# Substitutions in a minibinder against a Dietzia CopG domain protein

A glycine within a helix, with no side chain to cover the backbone, marks the binding site on this target, a ribbon-helix-helix CopG domain-containing protein from Dietzia. Aspartates and nonpolar residues flank it, and a second helix brings histidines to the site. The starting design was a helical minibinder of 92 residues.

Target sequence: MTFIGTDCNERHTMAVTVRLTDQRASELSTLTRRCDRTAVWVATQALLAAAHAHTTTPMPLADYLGRQKHTRRIFIELRGDALDLVDGLAIAHTVPGHAAPSRHTIVRAALARLVDSCGGAEAAAAHLGGFDADGAEGGERHDHAAAQN

Starting binder sequence: SREEKIKRVIRALIKAALSSKDEKKQEENVRSYIKLILGLFPKDESEVDSVYAKILAQLKNLFGSDKKGEKKYEKFKKIAEEVFEEHVKERQ

Structure prediction before any mutation:
Amino acid sequence: MTFIGTDCNERHTMAVTVRLTDQRASELSTLTRRCDRTAVWVATQALLAAAHAHTTTPMPLADYLGRQKHTRRIFIELRGDALDLVDGLAIAHTVPGHAAPSRHTIVRAALARLVDSCGGAEAAAAHLGGFDADGAEGGERHDHAAAQN
Amino acid sequence: SREEKIKRVIRALIKAALSSKDEKKQEENVRSYIKLILGLFPKDESEVDSVYAKILAQLKNLFGSDKKGEKKYEKFKKIAEEVFEEHVKERQ
């Protein structure tokens, strides 16, 4: 099943394999632990922040789309709304005549941008902790335990 | 298609904006996301009206058709109109 430009209205989850350097993987681990949230939730917040940065901050997502030398592979199981946001950011960052950035590139870039824009993983965690907008006690506590067995 | 993708992304952003339990935060988030959508998705000025129409359609779809839903829709429609007018003025 293709996730770009395919069928109408079908909602699904998709495991996006995100390649991170050791440092970026450690930062993600810090965020999930300090916020007591899943990687899916953290990635979703990063994607929303990247979308906002397009219009309101000097650290646009475009600065983070470049390739990285080292990769750690992390599965992030994005839900339909988050997949739709990834696809929207990919469309917005497509150079005419060129292929759109891949889903993993968008997610990787968004996570990196989020950490840098806050001044580091600890600062980003403190910032996200104040953003309990989804629910009082982490309303997107998605199947985090199943991924850790 | 691109049009279907834009529609789905608009829906996702508006749903995210409405997820706050704080009514004032909802209003601030909706305003911010509509501004983002109008800045992010139109390829050029000719698409702005079409994207705005999609924003209104998603707002209407997300609220119920009862009196409470209609009142909420009218509130957020006014916010969307303010953001759209600001966007139009900036391009002049």

All structures were computed, and the effect of each substitution was inferred from the modelled interface rather than measured. Each mutant was made from the current lead, the best design up to that point, and compared with it.

1. K5Q replaced a lysine in binder helix 1 that lay against target I91. Predicted binding was weaker, and the starting design remained the lead. The mutant could not be placed reliably on the target. The long aliphatic stem of lysine may have covered the isoleucine better than the shorter glutamine could.

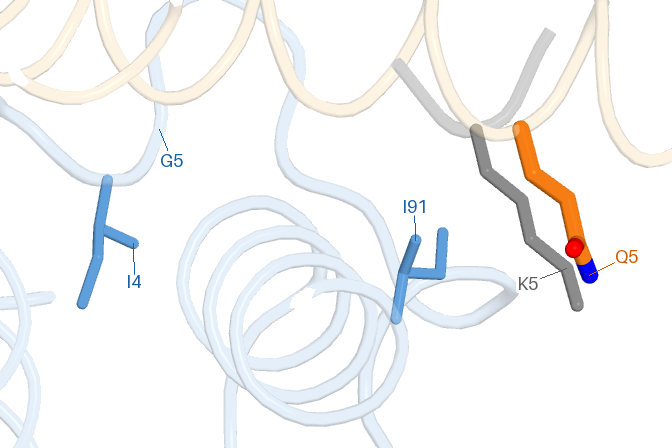
K5Q near target I4, G5 and I91, with the old side chain gray, the new one orange and target residues blue. Throughout, dashed lines are the polar contacts of just the one model drawn; the text counts only contacts that most of the models share.

2. K15R/L40M changed a helix 1 lysine that formed a salt bridge with target D81 and a helix 2 leucine that rested on target A92. The mutant was predicted to bind far more tightly, and both substitutions were carried forward. R15 kept the salt bridge, while M40 reached target A51 and H54 as well as A92. The binder shifted, bringing its R2 onto target I91 and its V9 onto target L85. Flexible methionine may have helped by spanning both target helices, but neither substitution was tested alone.

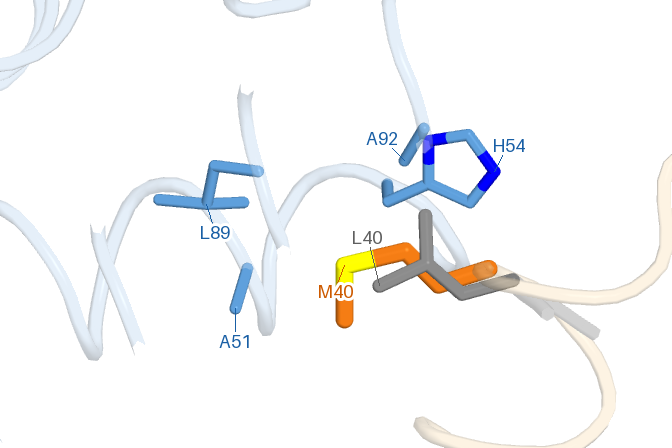
L40M with target A51, H54, L89 and A92.

3. K35E reversed the charge of a helix 2 residue that had no lasting contact with the target. The calculation strongly disfavored it, so K35 stayed. The glutamate found no regular partner either, although the binder moved. The contacts did not explain the result; added negative charge may have been unwelcome at this particular spot.

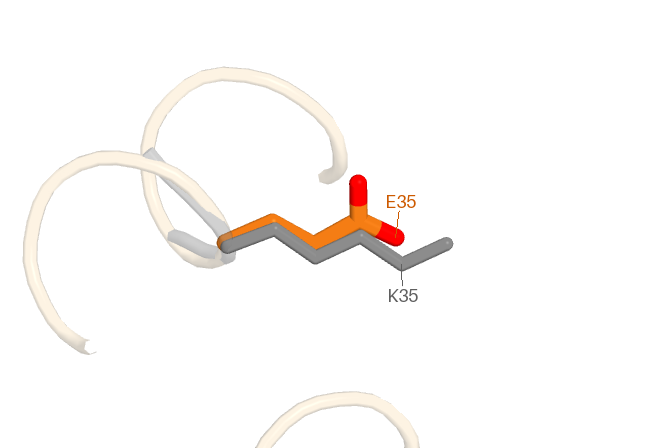
K35E, with no target residue near enough to be drawn.

4. Y33L exchanged a helix 2 tyrosine that grazed target L48 and H52 for a smaller, aliphatic residue. The mutant underperformed the current lead by a wide margin in silico and was dropped. No dependable binding arrangement emerged. Given its light contacts, the ring may have mattered partly by supporting the binder's own helices.

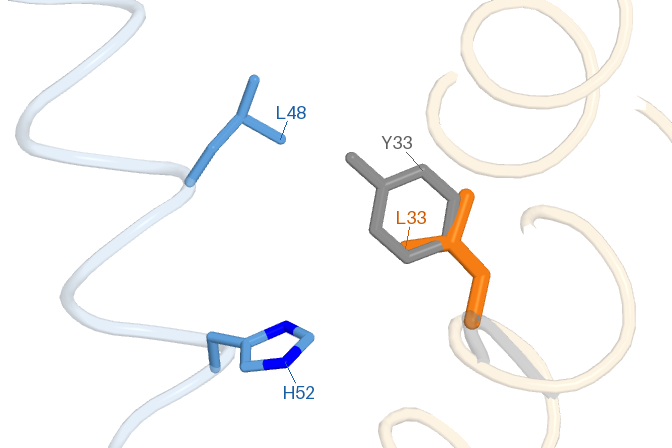
Y33L beside target L48 and H52, with the mutant superimposed on the earlier design's pose.

5. A12L enlarged a helix 1 alanine that sat against target D81. Predicted binding was much weaker, and the alanine was retained. The mutant's position on the target was uncertain. A methyl group probably suited this close approach, whereas leucine would have crowded the aspartate.

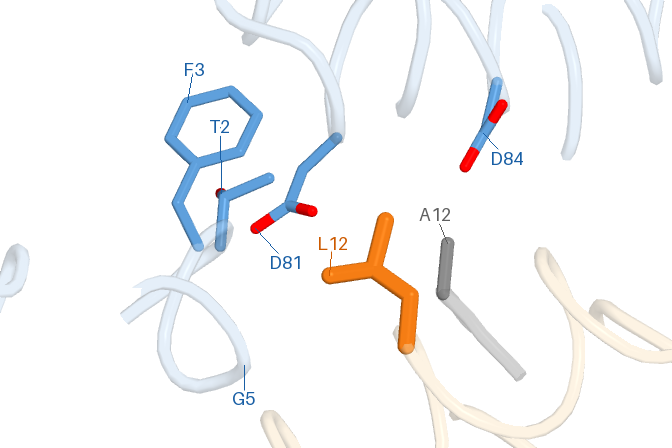
A12L among target T2, F3, G5, D81 and D84.

6. R2Q altered an arginine near the start of helix 1 that leaned on target I91. This mutant was predicted to bind worse and was not kept. Q2 only brushed I91, and the binder resettled with its L13 on target L85 and its L36 on target H54. Those additions apparently did not make up for the reduced cover on I91 or the lost positive charge.

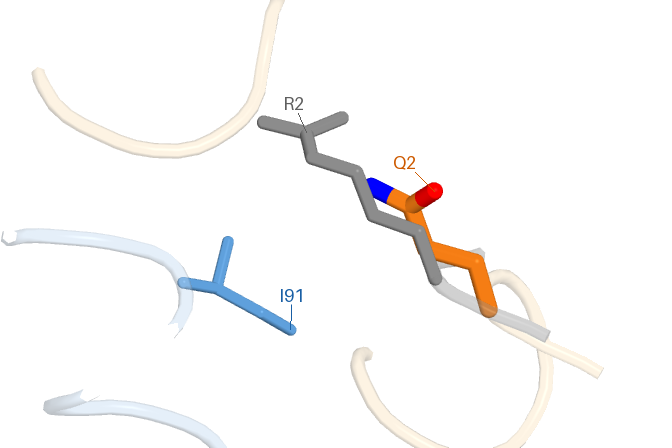
R2Q next to target I91.

7. A12I put a β-branched side chain where the binder's alanine met target D81. It was heavily disfavored by the calculation, leaving the lead unchanged. As with leucine, the complex could not be modelled with confidence, which suggested that bulk was the shared problem.

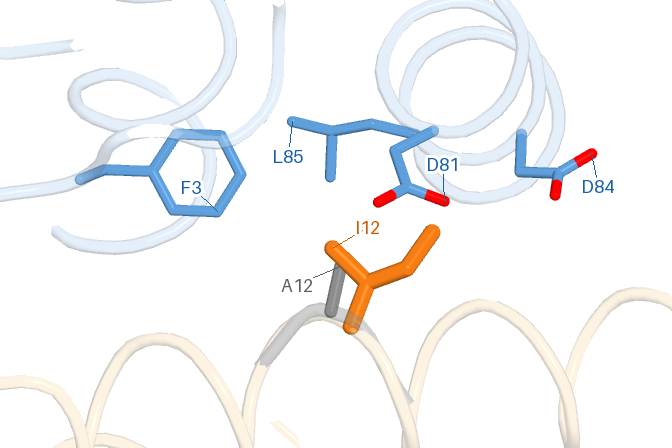
A12I with target F3, D81, D84 and L85.

8. F41Q swapped the helix 2 phenylalanine lying over target G88 for a polar residue. The mutant was predicted to bind far more weakly and was set aside. Q41 made no persistent target contact. In the altered pose, binder R2 and K5 left target I91, and binder V9 left target D84. New contacts formed, including a salt bridge from binder R11 to target D81, but did not compensate. A flat ring can lie closely on the backbone exposed by glycine, and this fit probably held the binder in register.

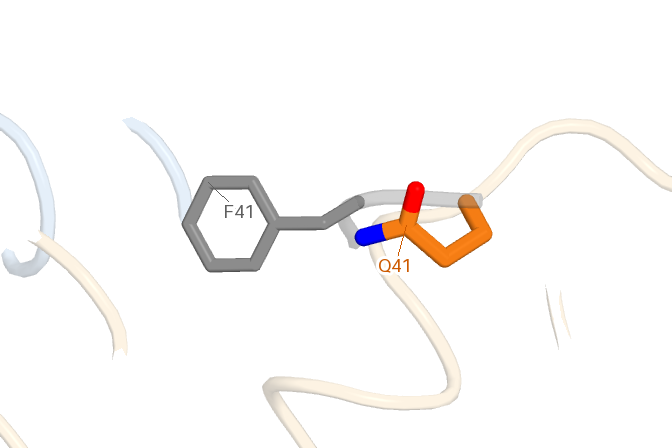
F41Q, with the old binder superimposed on the new pose and no target residue close enough to draw.

9. K60V replaced a helix 3 lysine that did not consistently touch the target. Predicted binding was much worse, and K60 was kept. V60 likewise had no stable partner, while binder F41 gained target I91 and binder V9 lost target L85. These small changes hardly accounted for the outcome. Valine's low helix propensity or the lost charge may have acted indirectly.

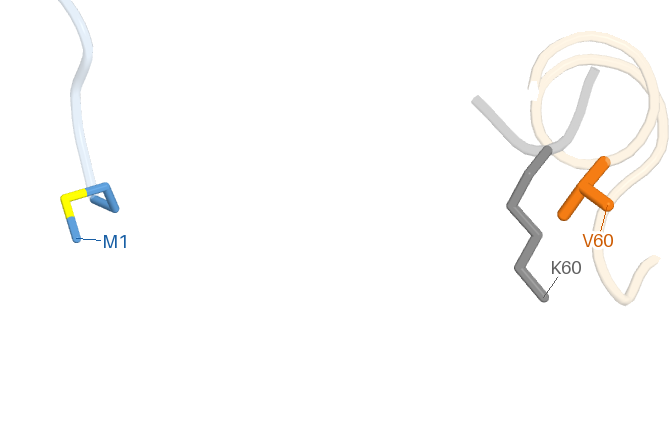
K60V and target M1.

10. S32D introduced a carboxylate at a helix 2 serine that lightly touched target H52. The mutant outperformed the current lead in silico and took its place. D32 itself held no regular target contact, but the binder shifted and its L13 settled on target L85. That contact had also appeared with R2Q, so it was not a sufficient explanation, and the cause remained unclear.

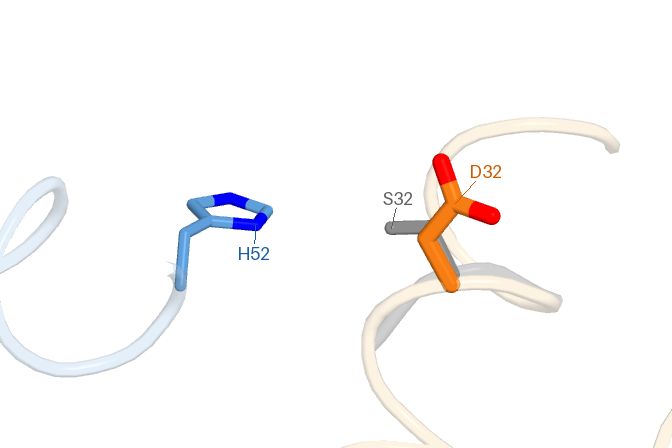
S32D beside target H52.

11. L36A shortened a helix 2 leucine that pressed against target A51, H52 and T55. Predicted binding was stronger, and the substitution joined K15R, S32D and L40M in the lead. A36 only skimmed those residues and target H54. As the binder repositioned, its L13 reached target A51, its A16 met target L48, and its D32 formed a hydrogen bond to target H52, although its K5 lost target D87. Removing bulk probably let the neighboring residues sit closer to the histidine-bearing helix.

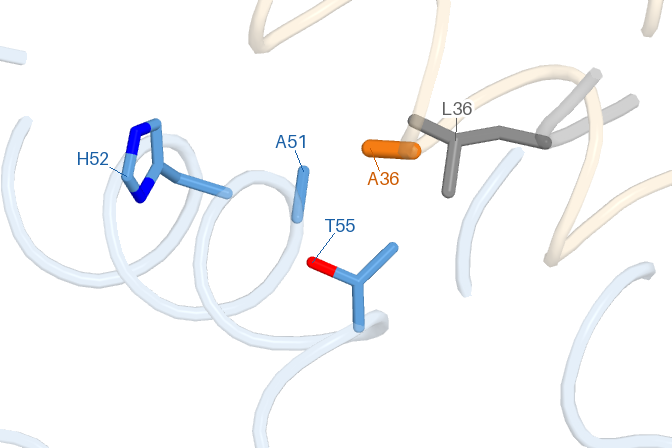
L36A facing target A51, H52 and T55.

12. K5F/A36F placed aromatic rings at the helix 1 lysine on target I91 and the helix 2 alanine that skimmed target A51, H52, H54 and T55. The pair was predicted to bind much worse, and neither substitution was retained. No trustworthy pose was obtained. Crowding at binder position 36 would fit the L36A result, but replacing K5 had also been disfavored before, so either change could have been responsible.

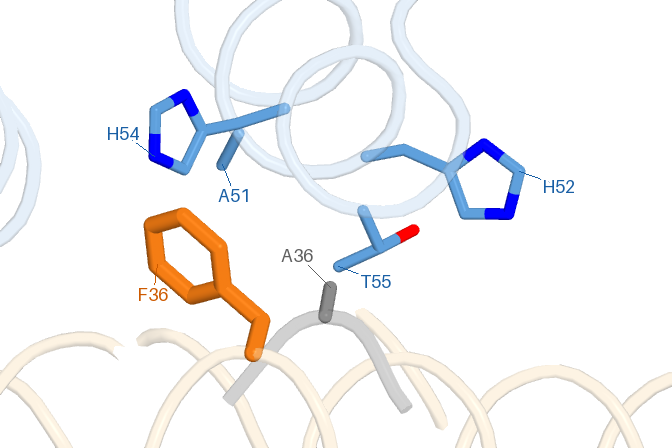
A36F with target A51, H52, H54 and T55.

13. G39N added a side chain to a helix 2 glycine whose backbone formed a hydrogen bond with target H54. Predicted binding was essentially unchanged, and the lead kept its glycine. The pose shifted, and the hydrogen bond gave way to glancing contacts between N39 and target H54 and T55. That bond therefore seemed dispensable, or was offset by the new fit.

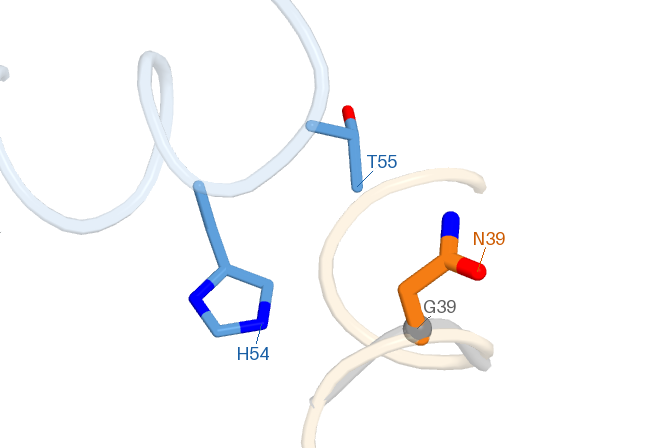
G39N near target H54 and T55.

14. A12I/V48F enlarged both the helix 1 alanine against target D81 and a helix 3 valine with no sustained target contact. The calculation strongly disfavored the combination, and it was discarded. I12 touched target D81, D84 and L85, while F48 did not engage the target. The binder moved, its R2 losing target I91 and its V9 losing target D84 and G88. Isoleucine may have wedged helix 1 away, though this mutant alone could not separate the two effects.

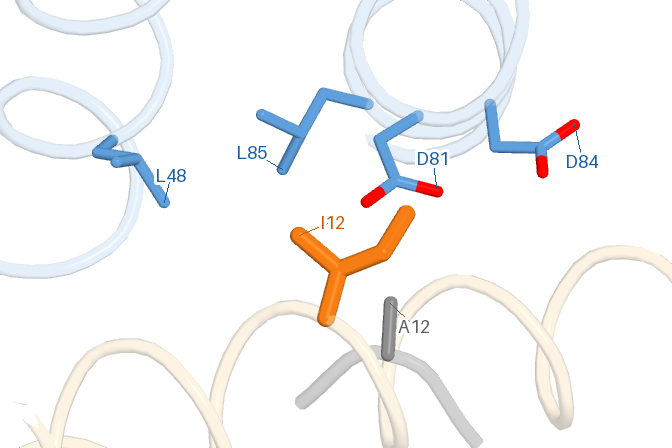
A12I in the A12I/V48F mutant, with target L48, D81, D84 and L85.

15. A12I was made alone in the current lead, again at the alanine facing target D81. It was predicted to bind more weakly and was not adopted. I12 once more contacted target D81, D84 and L85, but binder V9 came off target D84 and G88, and binder R15 lost its salt bridge to target D81. The extra bulk apparently displaced neighboring contacts. The penalty was smaller than with A12I/V48F, suggesting that V48F had carried a cost of its own.

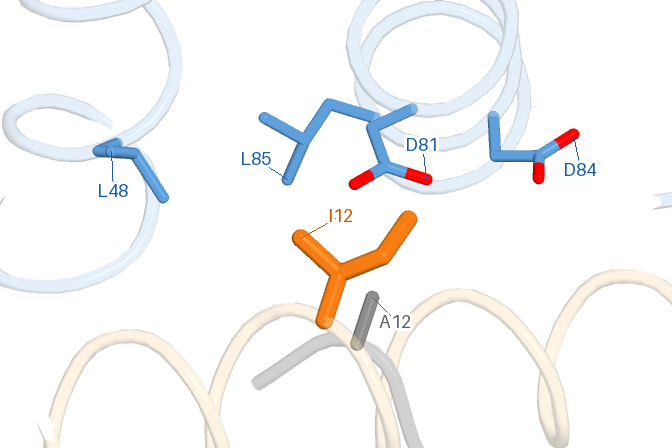
A12I alone, with target L48, D81, D84 and L85.

The best design overall was mutant 11, carrying K15R/S32D/L36A/L40M. It was predicted to bind far better than the starting design, and its interface was modelled with confidence.

Final binder sequence: SREEKIKRVIRALIRAALSSKDEKKQEENVRDYIKAILGMFPKDESEVDSVYAKILAQLKNLFGSDKKGEKKYEKFKKIAEEVFEEHVKERQ

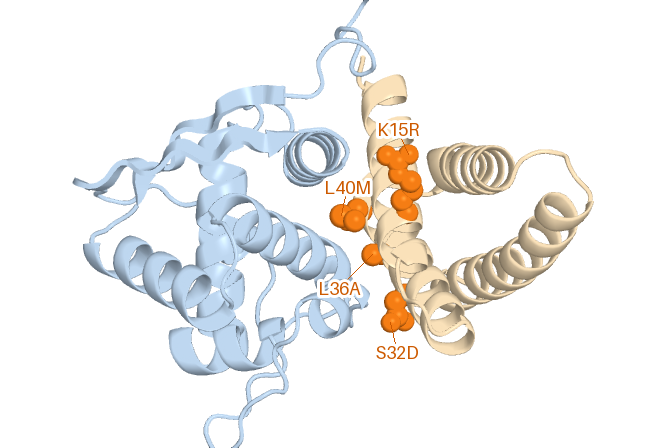
The final complex, with the target pale blue, the binder pale orange and the side chains changed from the start as orange spheres.

The predictions favored a binder that lay closely across both target helices. Around target G88, I91 and A92, they preferred an aromatic ring at binder position 41, with long, basic side chains at positions 2 and 5 covering the isoleucine. Nonpolar binder residues V9 and L13 covered target L85, and binder R15 paired with target D81. Binder M40 bridged the two helices, although it and R15 were favored only as a pair. Facing target H52, the preferred binder residues were aspartate at 32, tyrosine at 33 and a small alanine at 36.

The calculation disfavored bulky residues at binder position 12, glutamine at 2, 5 or 41, and leucine at 33 or 36. It also disfavored K35E and K60V, so even lysines without a regular target partner could not be assumed free to change.